# Shaping a nanobody against the phosphocarrier protein HPr

Target, an HPr family protein from Candidatus Avisuccinivibrio stercorigallinarum: MQEFTFELSDPRGIHARPAGILSKFLSRFACDITIGAAEDDQVNAKHLLELMQLPLRQGDTLLMQFSGRDEVEAAEQTERFLSEHF

Starting nanobody: QVQLQESGGGLVQAGGSLRLSCAVSGSISSLNLMDWYRQAPGKQRELVASLFDDGFTFYADSVKGRFTITRDNAKNTVYLQMNSLKPEDTAVYYCHAVRVLGLGGADSINYWGQGTQVTVSS

Backbone model:
Amino acid sequence: MQEFTFELSDPRGIHARPAGILSKFLSRFACDITIGAAEDDQVNAKHLLELMQLPLRQGDTLLMQFSGRDEVEAAEQTERFLSEHF
Amino acid sequence: QVQLQESGGGLVQAGGSLRLSCAVSGSISSLNLMDWYRQAPGKQRELVASLFDDGFTFYADSVKGRFTITRDNAKNTVYLQMNSLKPEDTAVYYCHAVRVLGLGGADSINYWGQGTQVTVSS
Repeated sequence: MQEFTFELSDPRGIHARPAGILSKFLSRFACDITIGAAEDDQVNAKHLLELMQLPLRQGDTLLMQFSGRDEVEAAEQTERFLSEHF
Repeated sequence: QVQLQESGGGLVQAGGSLRLSCAVSGSISSLNLMDWYRQAPGKQRELVASLFDDGFTFYADSVKGRFTITRDNAKNTVYLQMNSLKPEDTAVYYCHAVRVLGLGGADSINYWGQGTQVTVSS
């Protein structure tokens, strides 16, 4: 399993357009990908509606977890993608 | 069923330009994500450019400003315009696409082309 955290800078959280872009970006990977404020509060990051329903506040740190055959590639590419667009 | 076929690769001198084509069999409008990847000898495959169905684009830092991904729905074709080519751009370039099935999470289909060789000489 691979994981990393990132700090959410947008005060609106992950709203419809960024959520749509992120879920589609992640759909290229075969591994299971989850996102949430804590390990016990993870949702499917590929699932648009679950992303949009995350209870987020500005400055929250989000944990992403990657589990599957392409988990290393997925984690590396996703962390870079987030740093440039979120 | 979607099939992807790349063309337009070849040998080009550094500083030159090349346009790759990816012909899509079936409807290109059913694809949510269209990508170009490349793999140089002895290296891991890397994402070069991505075009989302809402028009959003993403480029690797190494090609940003030099490469442009576009699509022509009437021709069912995705393009990669490559300008200011460098020897380090030498690789096999692969067309890739994703079809997302519904809104329900991890259901997607990935399609890969067979690749086209691009060689940039100094």

The site lay mainly on target helices, combining the nonpolar I21, F25 and F81 with the charged K24, R28 and E84. The nanobody's F52, F56 and F58 covered the nonpolar patch, while its D35 and D53 formed salt bridges with target R28 and K24, respectively. Numbering is sequential along each chain, without antibody conventions.

All structures and outcomes here came from computation, and no affinity was measured.

## Round 1: Y to I at position 59

This mutation likely favored complex formation, by prediction, and was carried forward. Both side chains at this CDR2 position only grazed target E84. Elsewhere, binder Y37 gained a hydrogen bond to target Q77, and binder N32 and L47 met target K24 and F25, while framework salt bridges to target R80 and E84 disappeared. The benefit may have come indirectly, from reseating the nanobody.

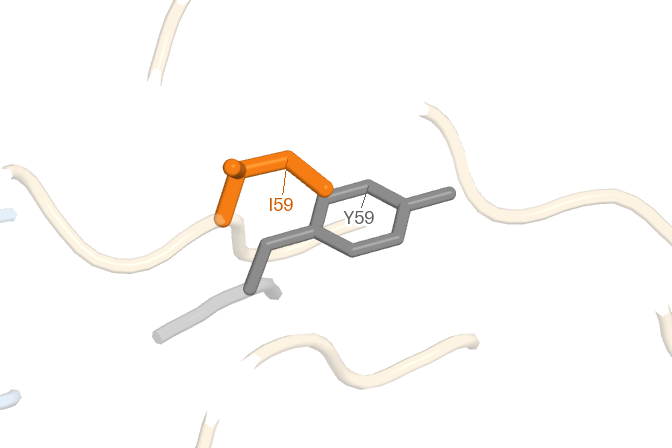
Y to I at position 59, with no target residue near enough to draw; close-ups show old side chains in gray, new ones in orange and target residues in blue. The close-ups each come from a single predicted structure, whose polar contacts are dashed; a bond that most other predictions lack is treated as absent in the text.

## Round 2: D to T at position 35, F to L at 52, G to L at 105

Placed in the best design so far, these mutations shifted predicted binding very unfavorably, leaving no reliable complex. T35 lacked the charge that had paired with target R28, and L52 lacked the ring that had covered target I21, K24 and F25. L105 added bulk to CDR3. Any of these could have been responsible.

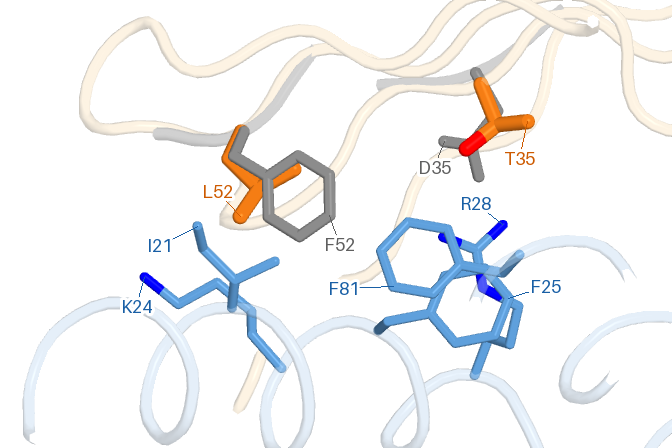
F to L at position 52 and D to T at 35, overlaid on the earlier pose near target I21, K24, F25 and R28.

## Round 3: F to Y at position 52, D to L at 53, G to A at 105

Against the best design so far, this set was predicted to be far worse, and its placement was uncertain. L53 could not keep the aspartate's salt bridge to target K24, Y52 brought a hydroxyl to a largely nonpolar patch, and A105 restricted a flexible backbone. Their effects could not be separated.

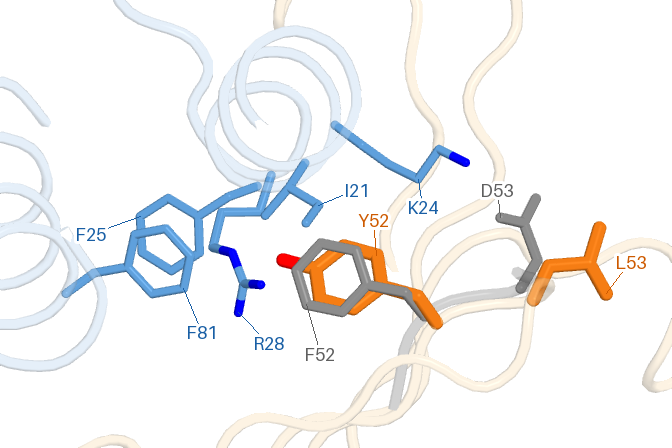
F to Y at position 52 and D to L at 53, overlaid on the earlier pose near target I21, K24 and F25.

## Round 4: F to M at position 56

Methionine likely disfavored formation of the modelled complex. The CDR2 phenylalanine had rested against target I21 and F81, whereas methionine reached only I21. Binder N32, L33 and D53 also lost packing with target K24, so the cost need not have arisen at position 56 itself.

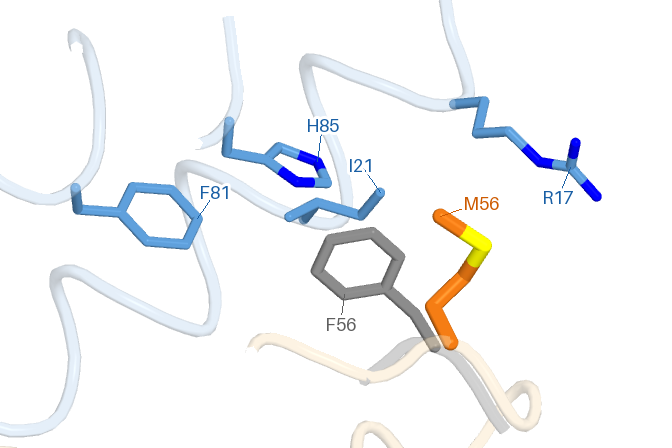
F to M at position 56, beside target R17, I21, F81 and H85.

## Round 5: D to Q at position 54, V to W at 98

In the best design so far, this pair shifted expected binding sharply for the worse, and no dependable arrangement emerged. Q54 removed the charge that had paired with target R17. W98 replaced a compact valine against target R28 and may have crowded it.

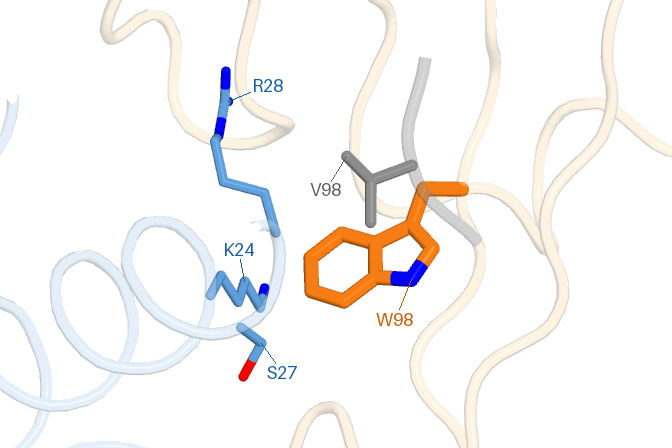
V to W at position 98, beside target K24, S27 and R28.

## Round 6: G to Y at position 105

Tyrosine was predicted to be worse than the glycine of the best design so far. Glycine had only brushed target S27, F29 and K46. Tyrosine lay against K46, and binder N110 met target R28, although binder N32 left target K24. Glycine's backbone freedom perhaps mattered more to CDR3 than the added contact.

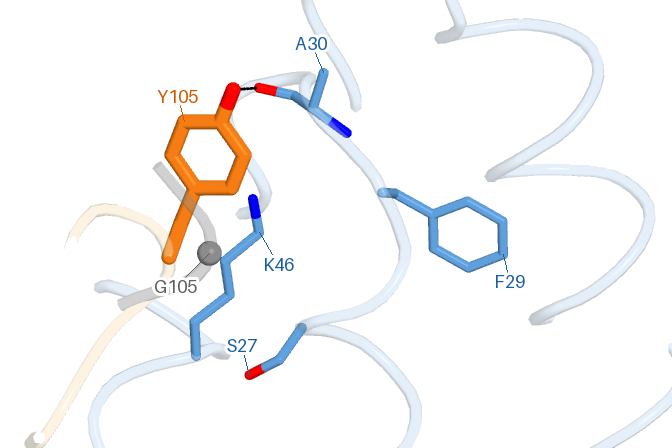
G to Y at position 105, beside target S27, F29 and K46.

## Round 7: L to I at position 33, V to I at 100

Together, these mutations likely favored complex formation in the model, and both were kept. I33 in CDR1 preserved leucine's contact with target K24, while I100 in CDR3 settled against target S27, which valine had scarcely reached. A closer fit may explain the gain, though neither mutation was tested alone. Binder D54 lost its salt bridge to target R17, and binder N32 and D53 their packing with K24, evidently tolerable losses.

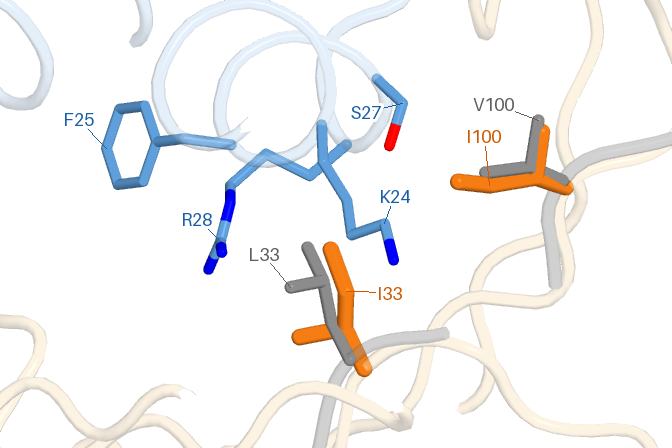
L to I at position 33 and V to I at 100, beside target K24, S27 and R28.

## Round 8: F to W at position 52, G to S at 104, A to S at 106

Added to the best design so far, these mutations left predicted binding about where it was and were not kept. W52 covered target I21, K24 and F25 as phenylalanine had, and S104 remained peripheral. S106 hydrogen-bonded to target N44 and H47, and binder G105 to the backbone of target K46. Such exposed bonds compete with water, which may have limited their value.

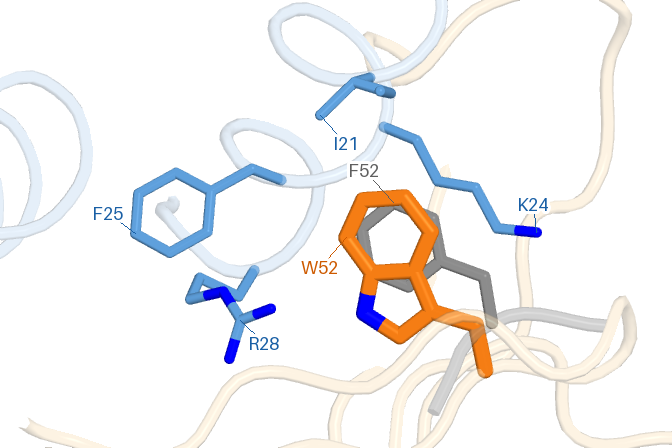
F to W at position 52, beside target I21, K24, F25 and R28.

## Round 9: F to A at position 52, D to Q at 53

Compared with the best design so far, this pair was computed to be much worse, yielding no trustworthy complex. Alanine removed the ring over target I21, K24 and F25, and glutamine removed the charge facing K24. CDR2 thus probably lost nonpolar and electrostatic support at once.

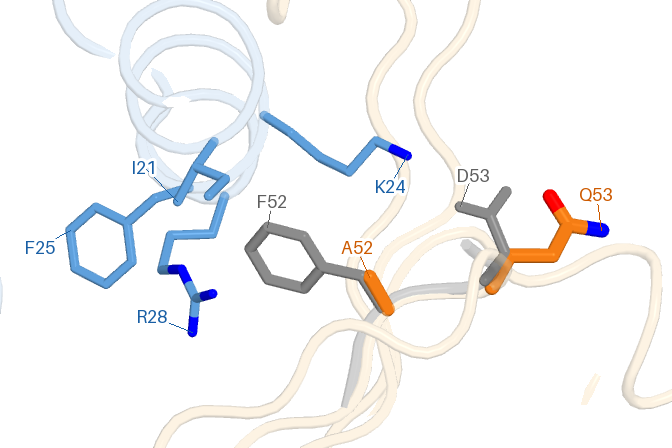
F to A at position 52 and D to Q at 53, overlaid on the earlier pose near target I21, K24 and F25.

## Round 10: F to W at position 52

On its own, tryptophan likely disfavored the predicted complex. It retained target I21, K24 and F25, and CDR3 gained backbone hydrogen bonds with target K46. However, binder Y37 lost packing with target Q77, and binder D61 lost a hydrogen bond to target E84. The larger ring may have displaced the framework in this background.

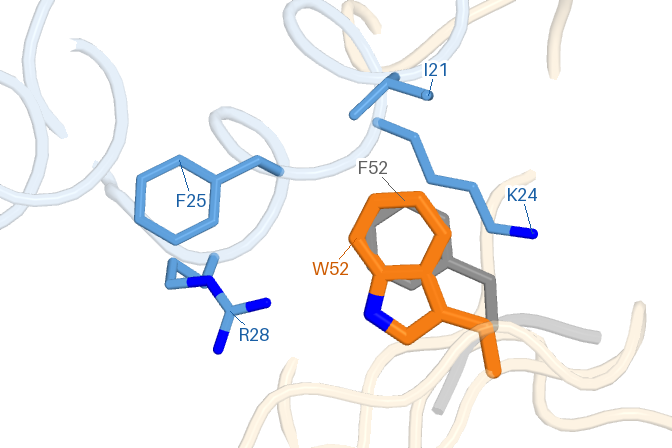
F to W at position 52, beside target I21, K24, F25 and R28.

## Round 11: I to Y at position 33, D to S at 35, S to Y at 108

Introduced into the best design so far, these mutations moved predicted binding strongly in the unfavorable direction, with no credible docking. S35 gave up the charge opposite target R28. The tyrosines added bulk where isoleucine had met target K24 and serine had hydrogen-bonded to the backbone of target S27. Lost charge, crowding or both could account for this.

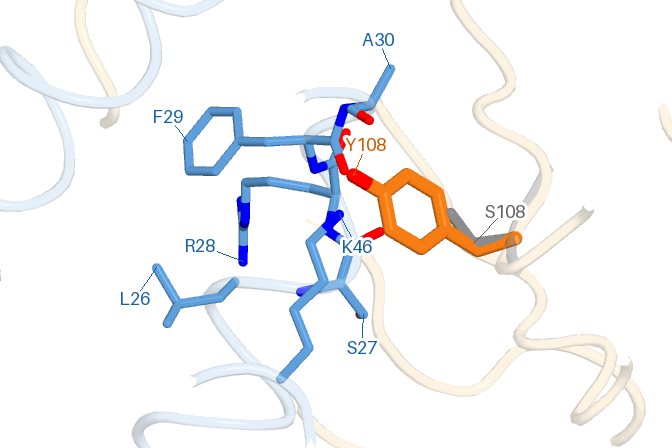
S to Y at position 108, overlaid on the earlier pose near target S27, R28 and F29.

## Round 12: G to S at position 104

This variant was predicted to be roughly equivalent to the best design so far and was not adopted. Serine leaned on target H47, which glycine had only skimmed, and binder V98 reached target S27. This edge of the interface seemed to accept a small side chain without rewarding it.

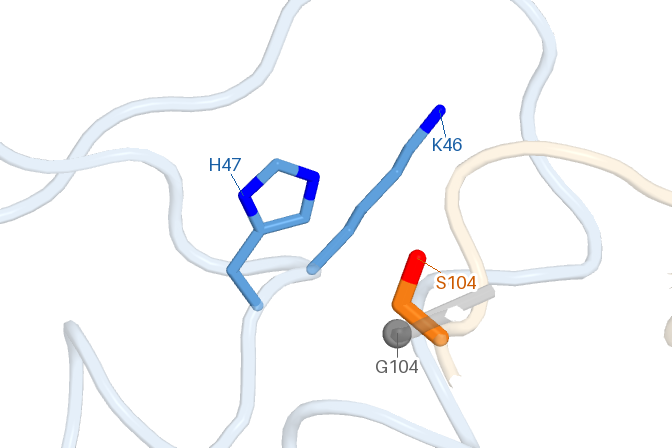
G to S at position 104, beside target K46 and H47.

## Round 13: F to Y at position 56

Tyrosine likely left modelled complex formation essentially unaffected, and phenylalanine stayed. The new ring kept target I21 but lost F81 and H85. Since methionine had also lost F81, that contact alone seemed a poor explanation for round 4.

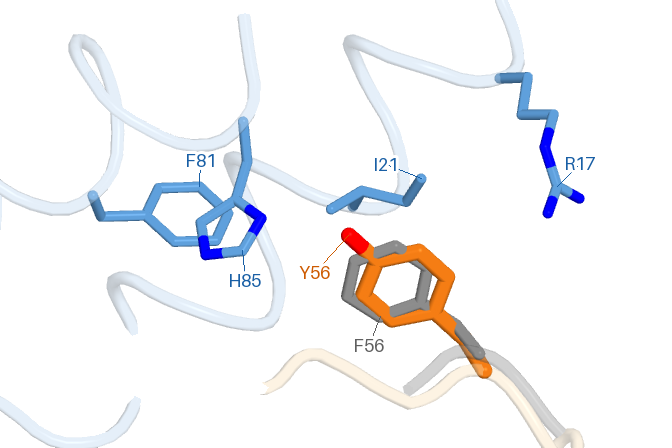
F to Y at position 56, beside target I21, F81 and H85.

## Round 14: F to S at position 52, D to S at 53, I to V at 100

Applied to the best design so far, these mutations greatly weakened predicted binding, and the binder's position became unreliable. The serines could supply neither a ring for the target's nonpolar patch nor a charge for its K24. Valine had been tolerated at position 100 earlier, making the CDR2 changes the likelier cause.

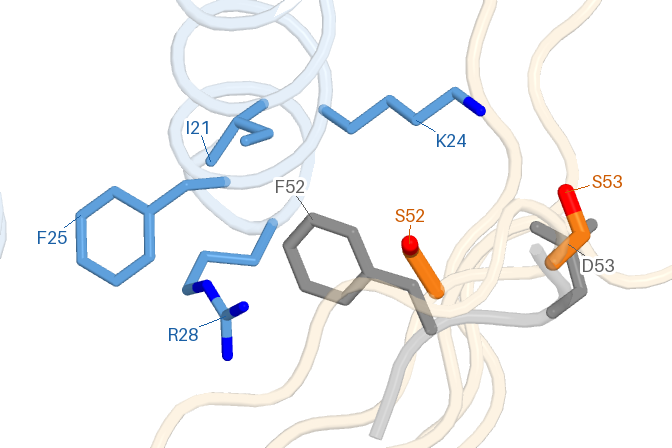
F to S at position 52 and D to S at 53, beside target I21, K24 and F25.

## Round 15: S to H at position 108

Relative to the best design so far, histidine was computed to be worse. Like serine, it hydrogen-bonded to the backbone of target S27, and it also pressed against S27 and R28. The contacts did not explain the decline, although the ring may have been awkward to accommodate.

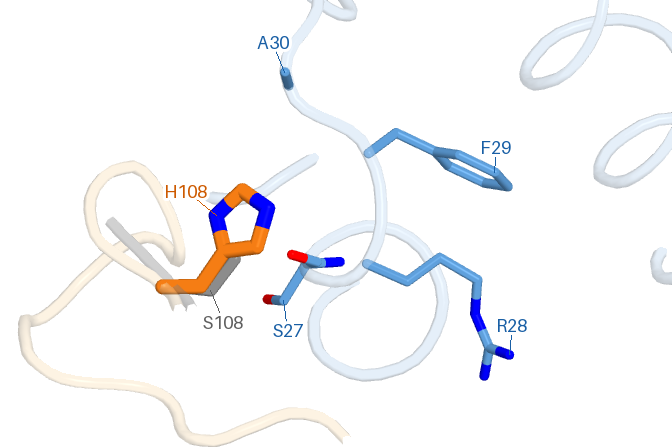
S to H at position 108, beside target S27, R28 and F29.

## Round 16: F to W at position 52, F to I at 56, L to R at 103

This combination likely favored complex formation, as computed, and became the best design so far. W52 held target I21, K24 and F25. I56 withdrew from target I21, F81 and H85, while binder F58 gained I21. R103 only grazed target K46, where leucine had made no lasting contact. Because W52 alone had been unfavorable, its partners mattered: the smaller I56 perhaps made room for the neighboring rings, but no variant isolated this.

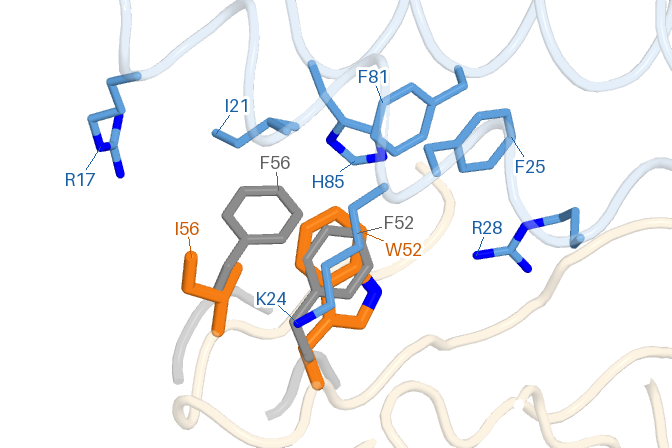
F to W at position 52 and F to I at 56, beside target I21, K24, F25, F81 and H85.

## Round 17: F to W at position 58, V to I at 98

Built into the best design so far, this pair shifted predicted binding very unfavorably. W58 traded phenylalanine's contacts with target I21, F81 and H85 for a hydrogen bond to E84. I98 kept target R28 and added S27, but binder Y37 parted from target Q77. Uncovering the nonpolar patch plausibly outweighed the gains.

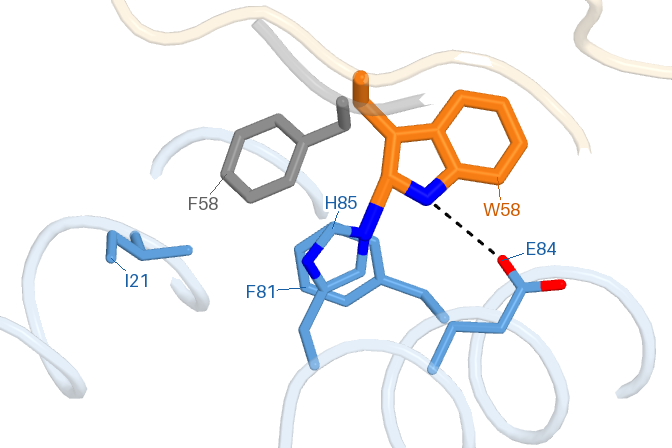
F to W at position 58, beside target I21, F81, E84 and H85.

## Round 18: F to Y at position 58, G to L at 105

Against the best design so far, these mutations were predicted to be far worse. Y58 retained target F81 and H85 but lost I21. L105 remained marginal, and binder N110 lost its hydrogen bond to the backbone of target R28. Poorer coverage of I21, a reshaped CDR3 or both may have contributed.

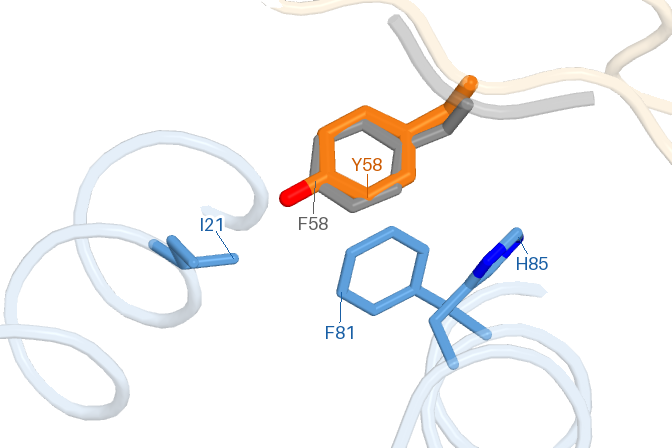
F to Y at position 58, beside target I21, F81 and H85.

## Round 19: S to N at position 50, G to S at 104, G to M at 105

This set likely disfavored complex formation strongly, as prediction found no convincing arrangement. The original residues had only light contacts, S50 with target R28 and the glycines around target K46. Since S104 had been neutral earlier, suspicion fell on crowding by N50 or lost flexibility at position 105.

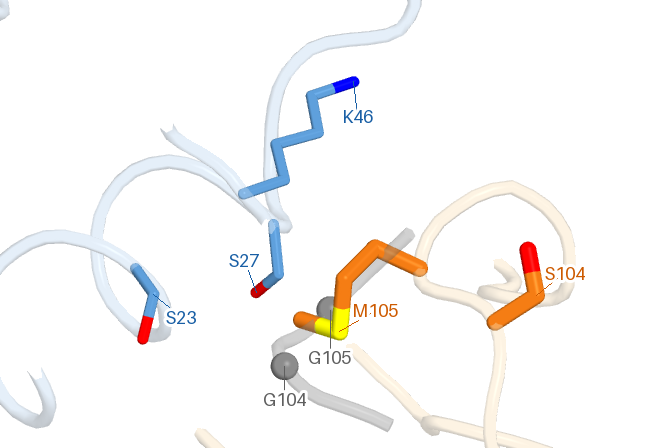
G to M at position 105 and G to S at 104, overlaid on the earlier pose near target S23, S27 and K46.

## The resulting design

The best design overall came from round 16: QVQLQESGGGLVQAGGSLRLSCAVSGSISSLNIMDWYRQAPGKQRELVASLWDDGITFIADSVKGRFTITRDNAKNTVYLQMNSLKPEDTAVYYCHAVRILGRGGADSINYWGQGTQVTVSS

It carried I33, W52, I56, I59, I100 and R103. Its modelled interface was confident, and it was predicted to be far better than the start.

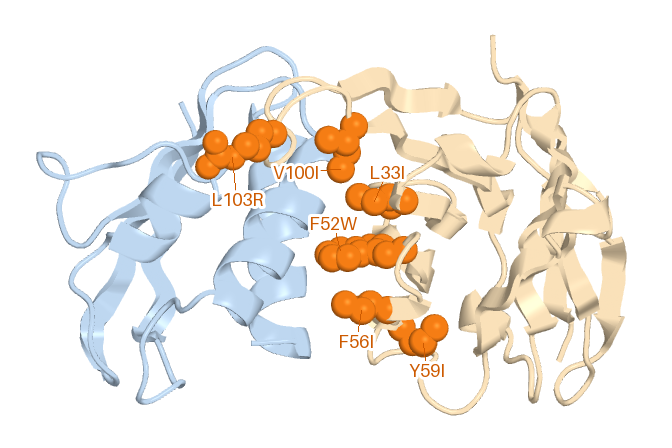
The final complex, with the target pale blue, the binder pale orange and side chains that differ from the start as orange spheres.

## What this target wants from a binder

The predictions favored aromatic cover for the target's nonpolar patch: phenylalanine at binder position 58 against I21, F81 and H85, and phenylalanine or tryptophan at 52 against I21, K24 and F25. Tryptophan belonged to an improvement only alongside I56 and R103. They also favored keeping binder D35 and D53 opposite target R28 and K24, although these acids were only ever replaced together with other residues.

Around target K24, S27 and R28, the preferred binder side chains were aliphatic I33, V98 and I100, with a small hydrogen-bonding serine at 108. The framework contributed through Y37, facing target R28 and Q77, and R45, paired with target E73.

The predictions argued against shrinking position 52, enlarging 58, 98 or 108, and replacing G105, though much of that evidence came from combined mutations. Extra contacts with the target's K46 and H47 loop brought no clear benefit on their own.